A nanobody against a tetratricopeptide repeat protein

The target is a tetratricopeptide repeat-containing protein from Actinomycetes, and the sequence used here may be just one domain of it. The site lies mainly on helices, which mix aromatic and aliphatic side chains with charged ones, and also takes in a largely non-helical stretch near the N terminus.

Target sequence: MTERFNTFRPDGEATADRWAGALHLFDRTDQAGRADPTEETPADRWERAGLMFEERRYIEAARLLAGLVEEFPRHTAARLLLARAYYHSAQLNRAEKQLRTLIEHDPVEPYAHLLLGRVLERQNRPDEARTWLRRADAFTADA

Starting nanobody (VHH): EVQLVESGGGLVQAGGSLRLSCVASGISFRTFAMAWYRQPPGNERDWVATIFLRRTSYADSVKGRFTVSRDNAKNTLYLQMNSLEPEDTATYYCWDFIEDIWGQGTLVTVSS

Here is the predicted structure of the unmutated complex.
Amino acid sequence: MTERFNTFRPDGEATADRWAGALHLFDRTDQAGRADPTEETPADRWERAGLMFEERRYIEAARLLAGLVEEFPRHTAARLLLARAYYHSAQLNRAEKQLRTLIEHDPVEPYAHLLLGRVLERQNRPDEARTWLRRADAFTADA
Amino acid sequence: EVQLVESGGGLVQAGGSLRLSCVASGISFRTFAMAWYRQPPGNERDWVATIFLRRTSYADSVKGRFTVSRDNAKNTLYLQMNSLEPEDTATYYCWDFIEDIWGQGTLVTVSS
Repeated sequence: MTERFNTFRPDGEATADRWAGALHLFDRTDQAGRADPTEETPADRWERAGLMFEERRYIEAARLLAGLVEEFPRHTAARLLLARAYYHSAQLNRAEKQLRTLIEHDPVEPYAHLLLGRVLERQNRPDEARTWLRRADAFTADA
Repeated sequence: EVQLVESGGGLVQAGGSLRLSCVASGISFRTFAMAWYRQPPGNERDWVATIFLRRTSYADSVKGRFTVSRDNAKNTLYLQMNSLEPEDTATYYCWDFIEDIWGQGTLVTVSS
């Protein structure tokens, strides 16, 4: 059974609501500035990375997403997807780095806390993982 | 290895109720961030409901009729479906955000 792109939506809204401003950066600026219409834009790379992730091509998705994150360091959705791609390709140190950076930019992002907890569990660091998981739980309770 | 197994599907009359279960197993599994999807016959898979830690959300078509909940001690996600309509007929799948895995599905048929 094939899904093009799985998006987790905790409030029934598309994931885009959390990073709607960043989407304008991909969709408008790069296309308007291109001289070669065959050149792949950041929005094209984002779409392709999502398809790769859906197809479980995690290493390839991570390569594209790492480039996007370098170009757009505060793009939360891209960094989270990059961390997920690292998680699923067993690049756990890289996933941890990206999640800690994400939390520096958005200290109350519950997805990043949850995934960081899971990364730490896979690294056999359960006491540290518990701390992050408890913080994520508190954020969703509006505490 | 993480696995999701749905159960509780079946044939039910319109206006009836049904409770689906999704049992998760695996050393790294927790029922923190999961969702229910459904695939009506001959159609694409549609999002139904999400549970993310303490937060829940629902597709407009099921709000007020469906309730997602979990039992962390049993690693089980539930979908309580009330006031069922023939349009709710579908194979229902649970999905885990962290592990990006699906169950095999459980068929719900709502007869008029």

All structures and outcomes here are computed, and none rests on a measured affinity. Residues are numbered sequentially along each chain, with no antibody numbering scheme. Every swap is in the nanobody, and each mutant is built on and compared with the running best, initially the starting design.

The first mutant carries F52Y in CDR2, where the phenylalanine rests against the target's P110, Y111, L114 and T140. By the model it is far less likely to bind, and no reliable complex emerges. Tyrosine adds only a hydroxyl, so this mostly nonpolar patch may lack the room or a hydrogen-bond partner for it.

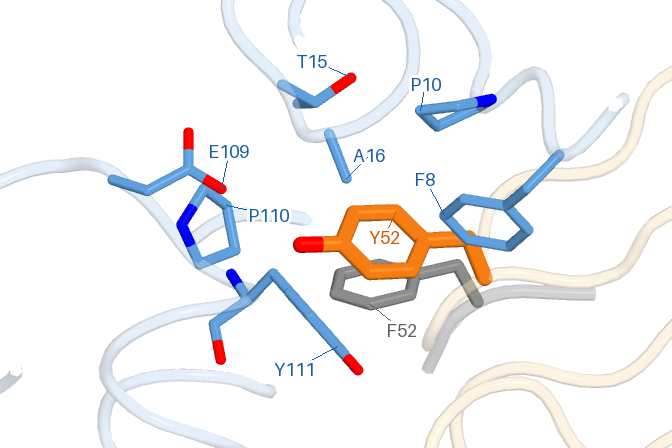
F52Y near the target's F8, P10, P110 and Y111, with the old side chain gray, the new one orange and target residues blue. Here and below, any dashes link polar atoms that lie close in one sampled model; the text follows the consensus of the predictions, so the two can differ.

F29Y and E99W come together. F29, in CDR1, has no consistent target contact, while E99, in CDR3, hydrogen-bonds to the target's Y87. The result is a large predicted loss, with no dependable placement of the nanobody. Tryptophan cannot accept a hydrogen bond as a carboxylate does, though the CDR1 swap may also contribute.

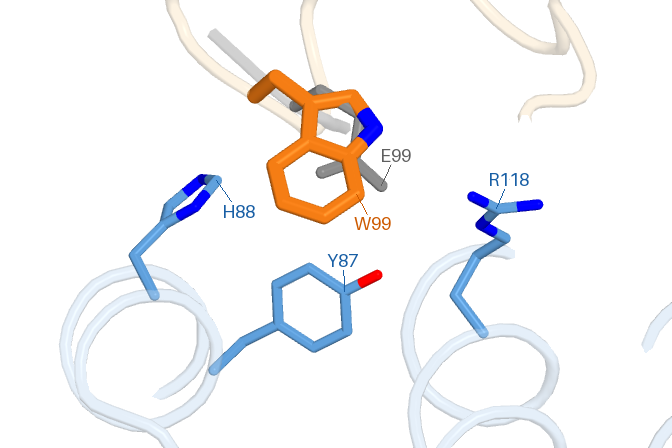
E99W with the target's Y87, H88 and R118.

W95L and I98D both alter CDR3. W95 only grazes the target's R84, whereas I98 lies against the target's Y87, L114, L115 and R118 and bonds through its backbone to H88. The pair is predicted to be severely damaging, and the binding mode becomes uncertain. Burying a charge beside leucines is a plausible cause, but its cost cannot be separated from that of removing the tryptophan.

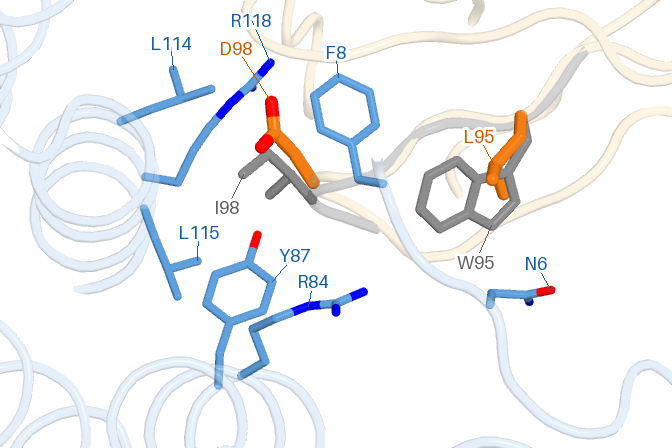
I98D and W95L laid onto the earlier design's pose, with the target's R84, Y87, L114, L115 and R118.

F52I and I98V change the ring beside the target's P110 and Y111 and the isoleucine beside its L114 and L115. This mutant is much less likely to bind, by the model, which finds no convincing arrangement. Both replacements are hydrophobic but smaller and branched near the backbone, so either may fit its surface poorly.

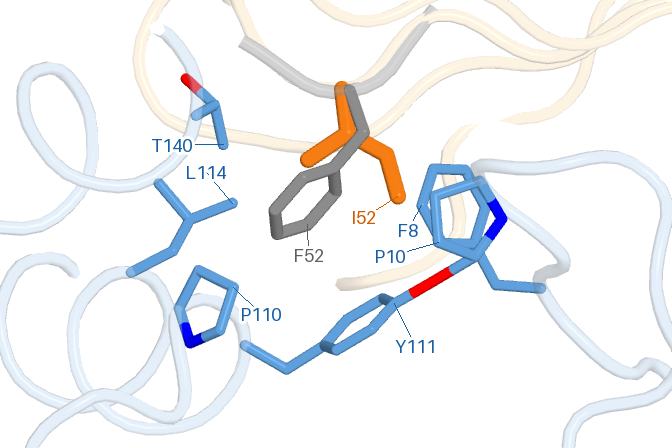
F52I laid onto the earlier design's pose, with the target's P110, Y111, L114 and T140.

R54K is combined with E99D. R54, in CDR2, forms a salt bridge with the target's D137, lies along T140 and A141, and makes a backbone hydrogen bond to T140; E99 bonds to the target's Y87. A large predicted loss follows, without a trustworthy structure. Both charges are preserved, which suggests that reach or hydrogen-bond geometry matters at one or both positions.

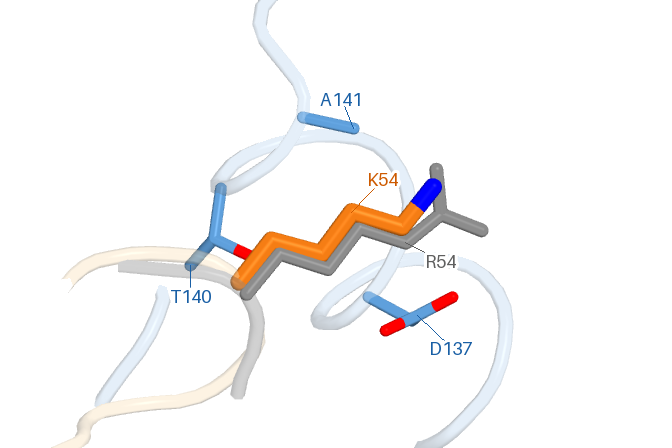
R54K laid onto the earlier design's pose, with the target's D137, T140 and A141.

S28W replaces a CDR1 serine with no regular partner, and E99Q alters the glutamate bonded to the target's Y87. Together they are predicted to be very damaging, and the model settles on no clear complex. Glutamine keeps the length but drops the charge, which may matter near the target's R118, although the bulky tryptophan could equally be responsible.

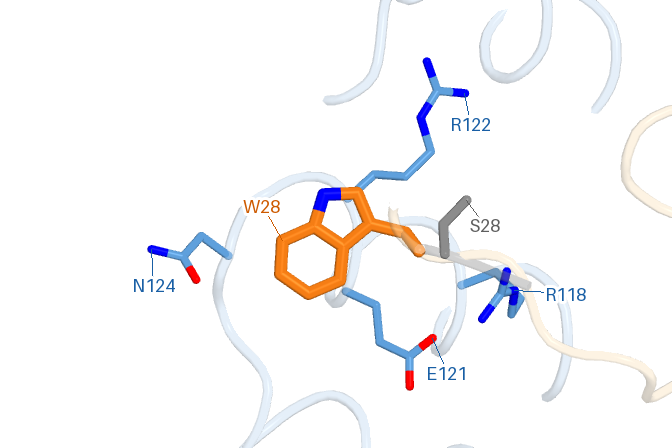
S28W with the target's R118, E121, R122 and N124.

E99F changes that same partner of the target's Y87 on its own. The model rates the mutant far less likely to bind and cannot place it with confidence. A phenyl ring offers neither charge nor hydrogen bonding, so the glutamate's polar end is probably important.

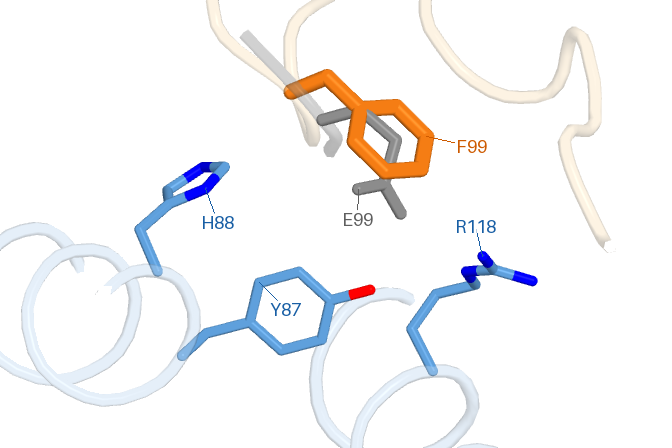
E99F with the target's Y87, H88 and R118.

F97S replaces a CDR3 ring that sits against the target's R84 and Y111, at a position whose backbone also bonds to R84. The predicted loss is large, and the docking is again unresolved. Serine can still offer a backbone bond, so the missing nonpolar bulk is the likelier explanation.

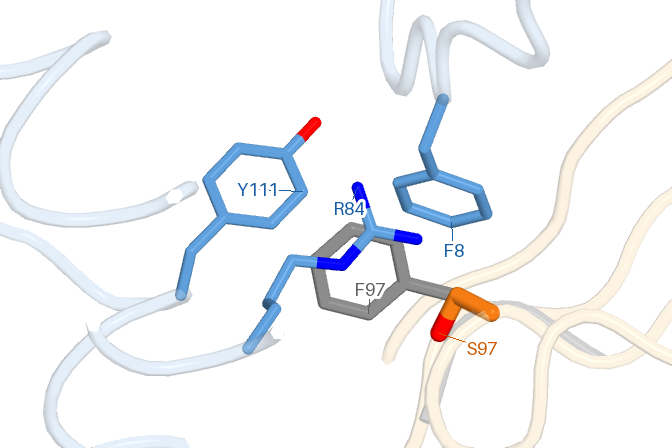
F97S laid onto the earlier design's pose, with the target's F8, R84 and Y111.

R30Y replaces a CDR1 arginine that forms a salt bridge with the target's E121. The swap is predicted to be advantageous, and this mutant becomes the running best. Y30 merely brushes the target's R118, but the nanobody shifts: its L53 meets the target's L114, its D96 pairs with R118, and its F97 backbone bonds to Y111. The nanobody's F52 loses contact with the target's T140, its R54 loses the backbone bond there, and its F97 leaves R84. The benefit seems to come from this resettling more than from the tyrosine's own contact.

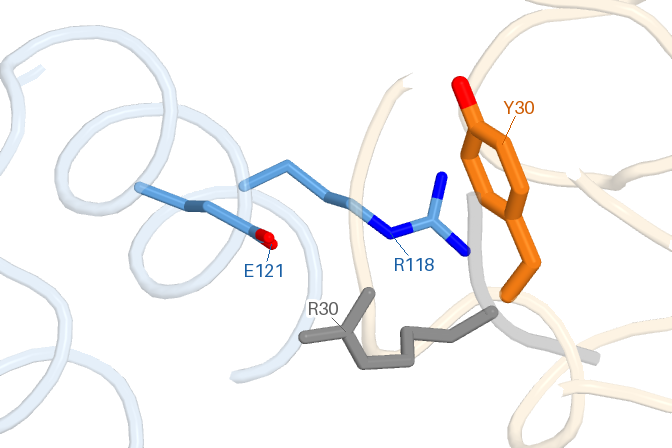
R30Y with the target's R118 and E121.

F97I alters a ring that now lies on the target's F8 and P10, with the backbone bonded to Y111. The mutant is less likely to bind, by the model. The nanobody docks differently, with I97 against the target's T38. A side chain that branches so close to the backbone may be unable to support the earlier arrangement.

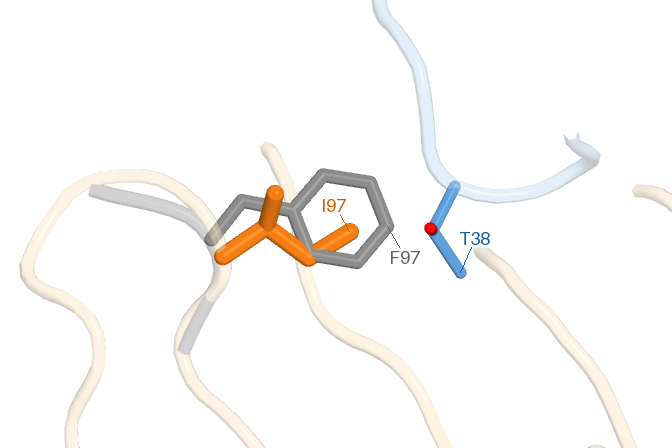
F97I with the target's T38, the old binder laid onto the new pose.

R54Y replaces the arginine that pairs with the target's D137 and touches A141. It is predicted to be strongly damaging. The tyrosine lies against the target's D137, T140 and A141 but cannot form the salt bridge, and packing apparently does not make up for it.

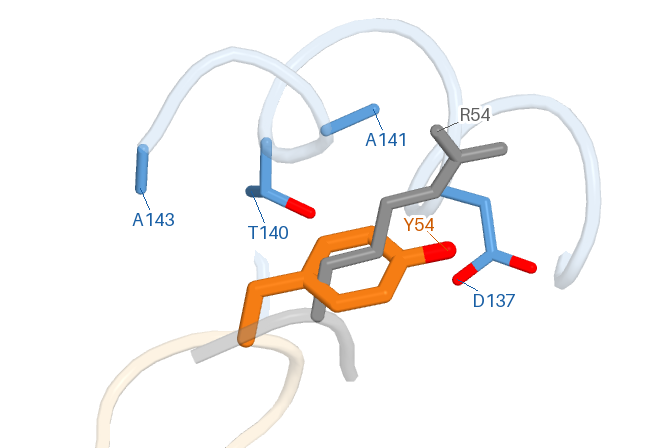
R54Y with the target's D137, T140 and A141.

F52L and R55K both fall in CDR2. F52 at this stage touches the target's F8, P10, P110, Y111 and L114, and R55 rests on its T140. The pair brings a predicted gain and is carried forward with R30Y in the running best. L52 keeps to the target's P110 and Y111, while K55 only skims D11, A14 and T140. As the nanobody shifts, its A33 reaches the target's Y111, its S57 bonds to D11 and its F97 meets L80. Its D96 salt bridge to the target's R118 goes, as do its F97 backbone bond and I98 packing with Y111. A smaller residue at 52 may let the neighbors settle closer, but neither swap can be credited alone.

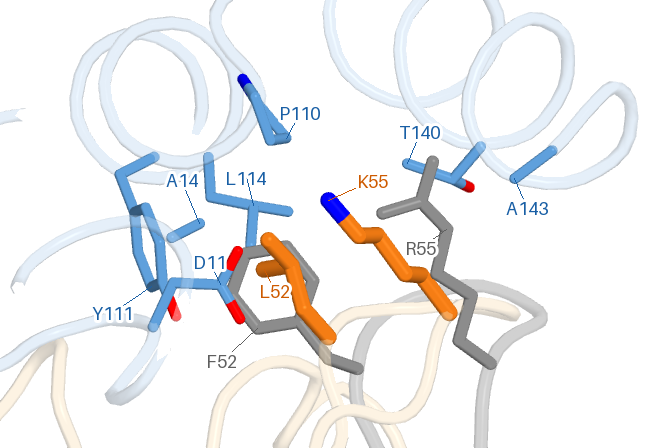
F52L and R55K with the target's D11, A14, P110, Y111 and T140.

F32D and F97L replace a CDR1 ring touching the target's L114 and L133 and a CDR3 ring touching its P10, L80, R84 and Y111. The pair is predicted to be tolerated, with essentially no change, and is not kept. D32 hardly reaches the target's L114, while L97 lies on F8 and P10 and bonds through its backbone to Y111. The nanobody's R54 and K55 gain contacts with the target's T140, but the A33 and S57 contacts go, along with a salt bridge from its D100 to the target's R84. These changes may roughly cancel.

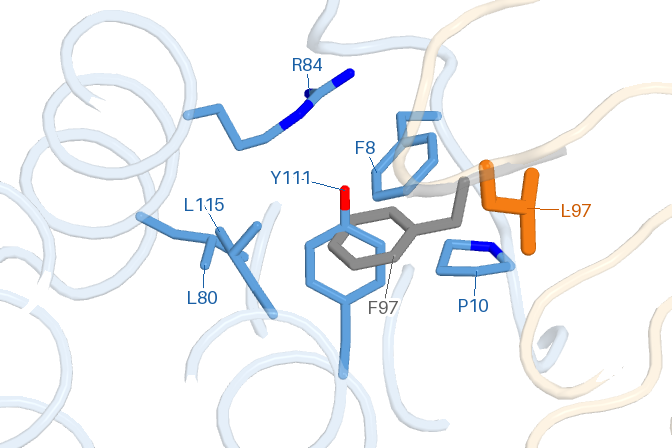
F97L with the target's F8, P10, L80, R84 and Y111.

L52M and S57Y change the leucine on the target's P110 and Y111 and the CDR2 serine bonded to its D11. By the model, binding becomes much less likely. M52 extends to the target's L114, and Y57 leans on D11 without the hydrogen bond. The nanobody moves, gaining polar links to the target's Y111, R118 and D137 but losing packing by its own F32, A33 and F97. Either larger side chain could be disturbing the fit.

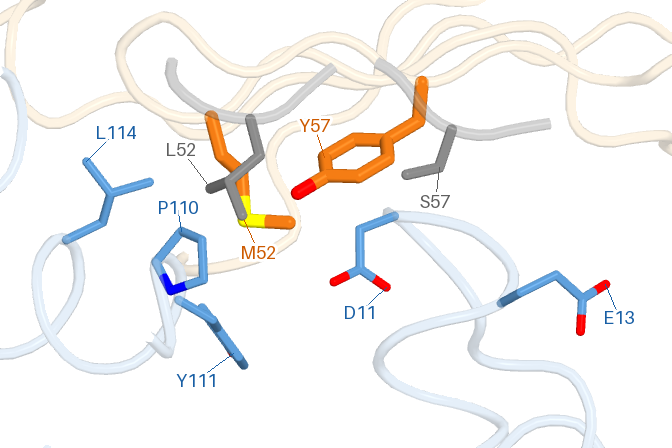
L52M and S57Y with the target's D11, P110, Y111 and L114.

L52W and F97W enlarge two residues that both touch the target's Y111. The outcome is a large predicted loss. In a shifted complex, W52 lies on the target's F8, P10, P110 and T140, and W97 on F8, Y111 and L114. The nanobody's R54 salt bridge and its A33 and S57 contacts disappear, suggesting that the added bulk displaces useful interactions.

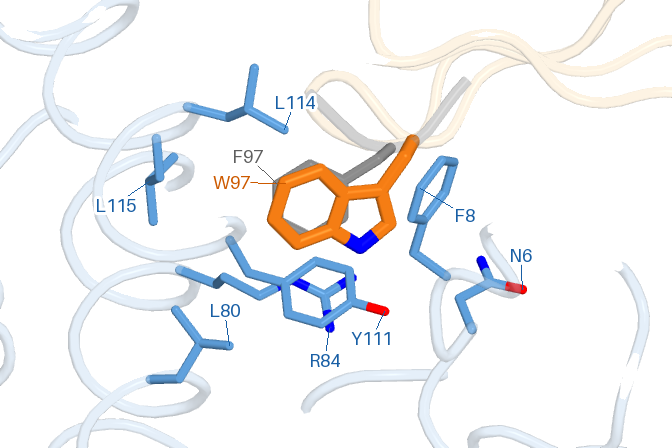
F97W with the target's F8, L80, R84, Y111 and L114.

L52F restores the original ring beside the target's P110 and Y111, while E99D shortens a glutamate that now both bonds to the target's Y87 and pairs with R118. The combination is predicted to be heavily damaging. D99 keeps both interactions and F52 adds the target's L114, but the nanobody slides back toward its earlier contacts, losing A33 on the target's Y111, S57 on D11 and F97 on L80. Phenylalanine served in earlier designs, so the shorter acid may share the blame, though the contacts do not explain so large a drop.

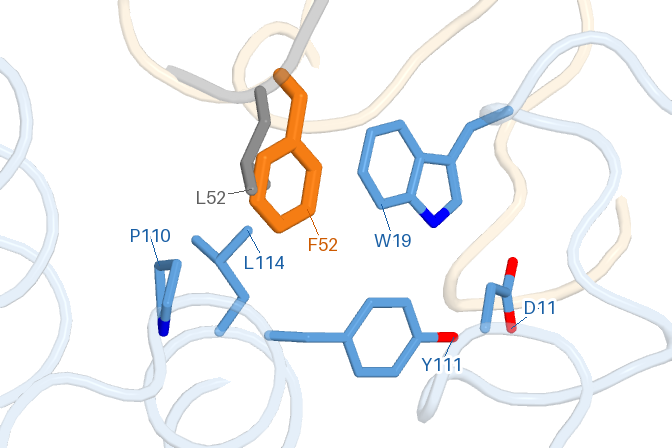
L52F with the target's D11, P110, Y111 and L114.

I98Y replaces the isoleucine set among the target's Y87, L114, L115 and R118. The model finds this mutant far less likely to bind. Y98 keeps the backbone bond to the target's H88 and adds a bond to the backbone of Y111, but no longer rests on Y87. The nanobody's F32 leaves the target's L114, and the A33 and S57 contacts vanish, so the ring is probably too large to fit without disturbing its neighbors.

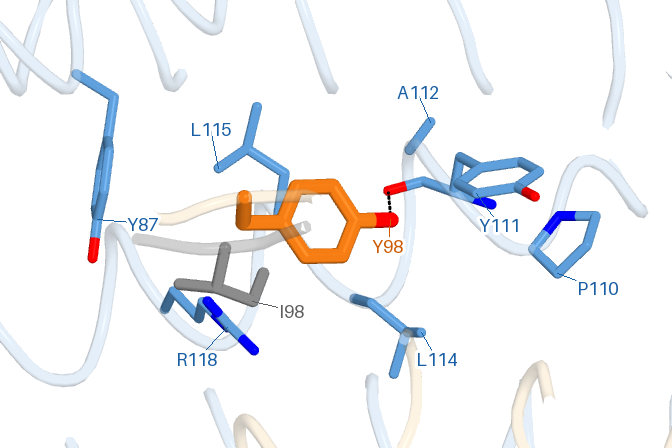
I98Y with the target's Y87, Y111, L114, L115 and R118.

The best design overall carries R30Y, F52L and R55K. Its interface is modelled with confidence, and it is predicted to be far more likely to bind than the start.

Final nanobody: EVQLVESGGGLVQAGGSLRLSCVASGISFYTFAMAWYRQPPGNERDWVATILLRKTSYADSVKGRFTVSRDNAKNTLYLQMNSLEPEDTATYYCWDFIEDIWGQGTLVTVSS

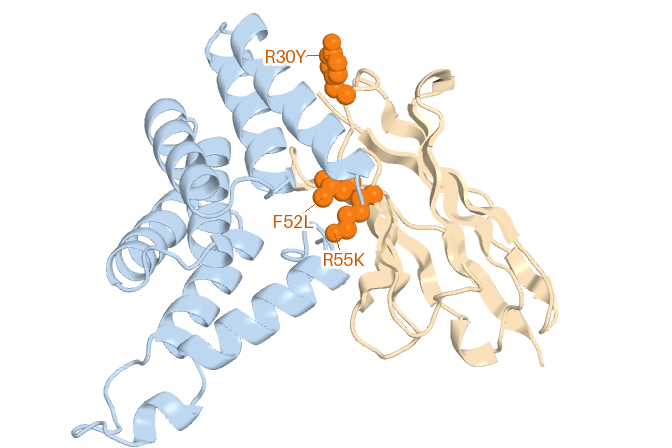
The whole final complex, with the target pale blue, the binder pale orange and side chains that differ from the start as orange spheres.

The predictions favor a binder that covers the target's Y111, L114 and L115 with well-fitted nonpolar side chains and pairs with the charges around them. In CDR3, that means isoleucine at 98, glutamate at 99 facing the target's Y87 and R118, and phenylalanine at 97, where leucine is tolerated in one combination. In CDR2, they favor arginine at 54 opposite the target's D137, and leucine at 52 on P110 and Y111, together with lysine at 55. Tyrosine is preferred to arginine at 30, despite the lost salt bridge. The nanobody's L53 and D100, never varied, add packing near the target's A136 and salt bridges to its R56 and R84.

The predictions argue against tyrosine at 52, 54 or 98, serine or isoleucine at 97, and phenylalanine at 99. Tryptophans at 52 and 97, and smaller residues at 98 or a shorter acid at 99, also look unfavorable, though they are seen only in paired swaps. Across this surface, a new contact is a poor guide unless the neighboring ones are taken into account.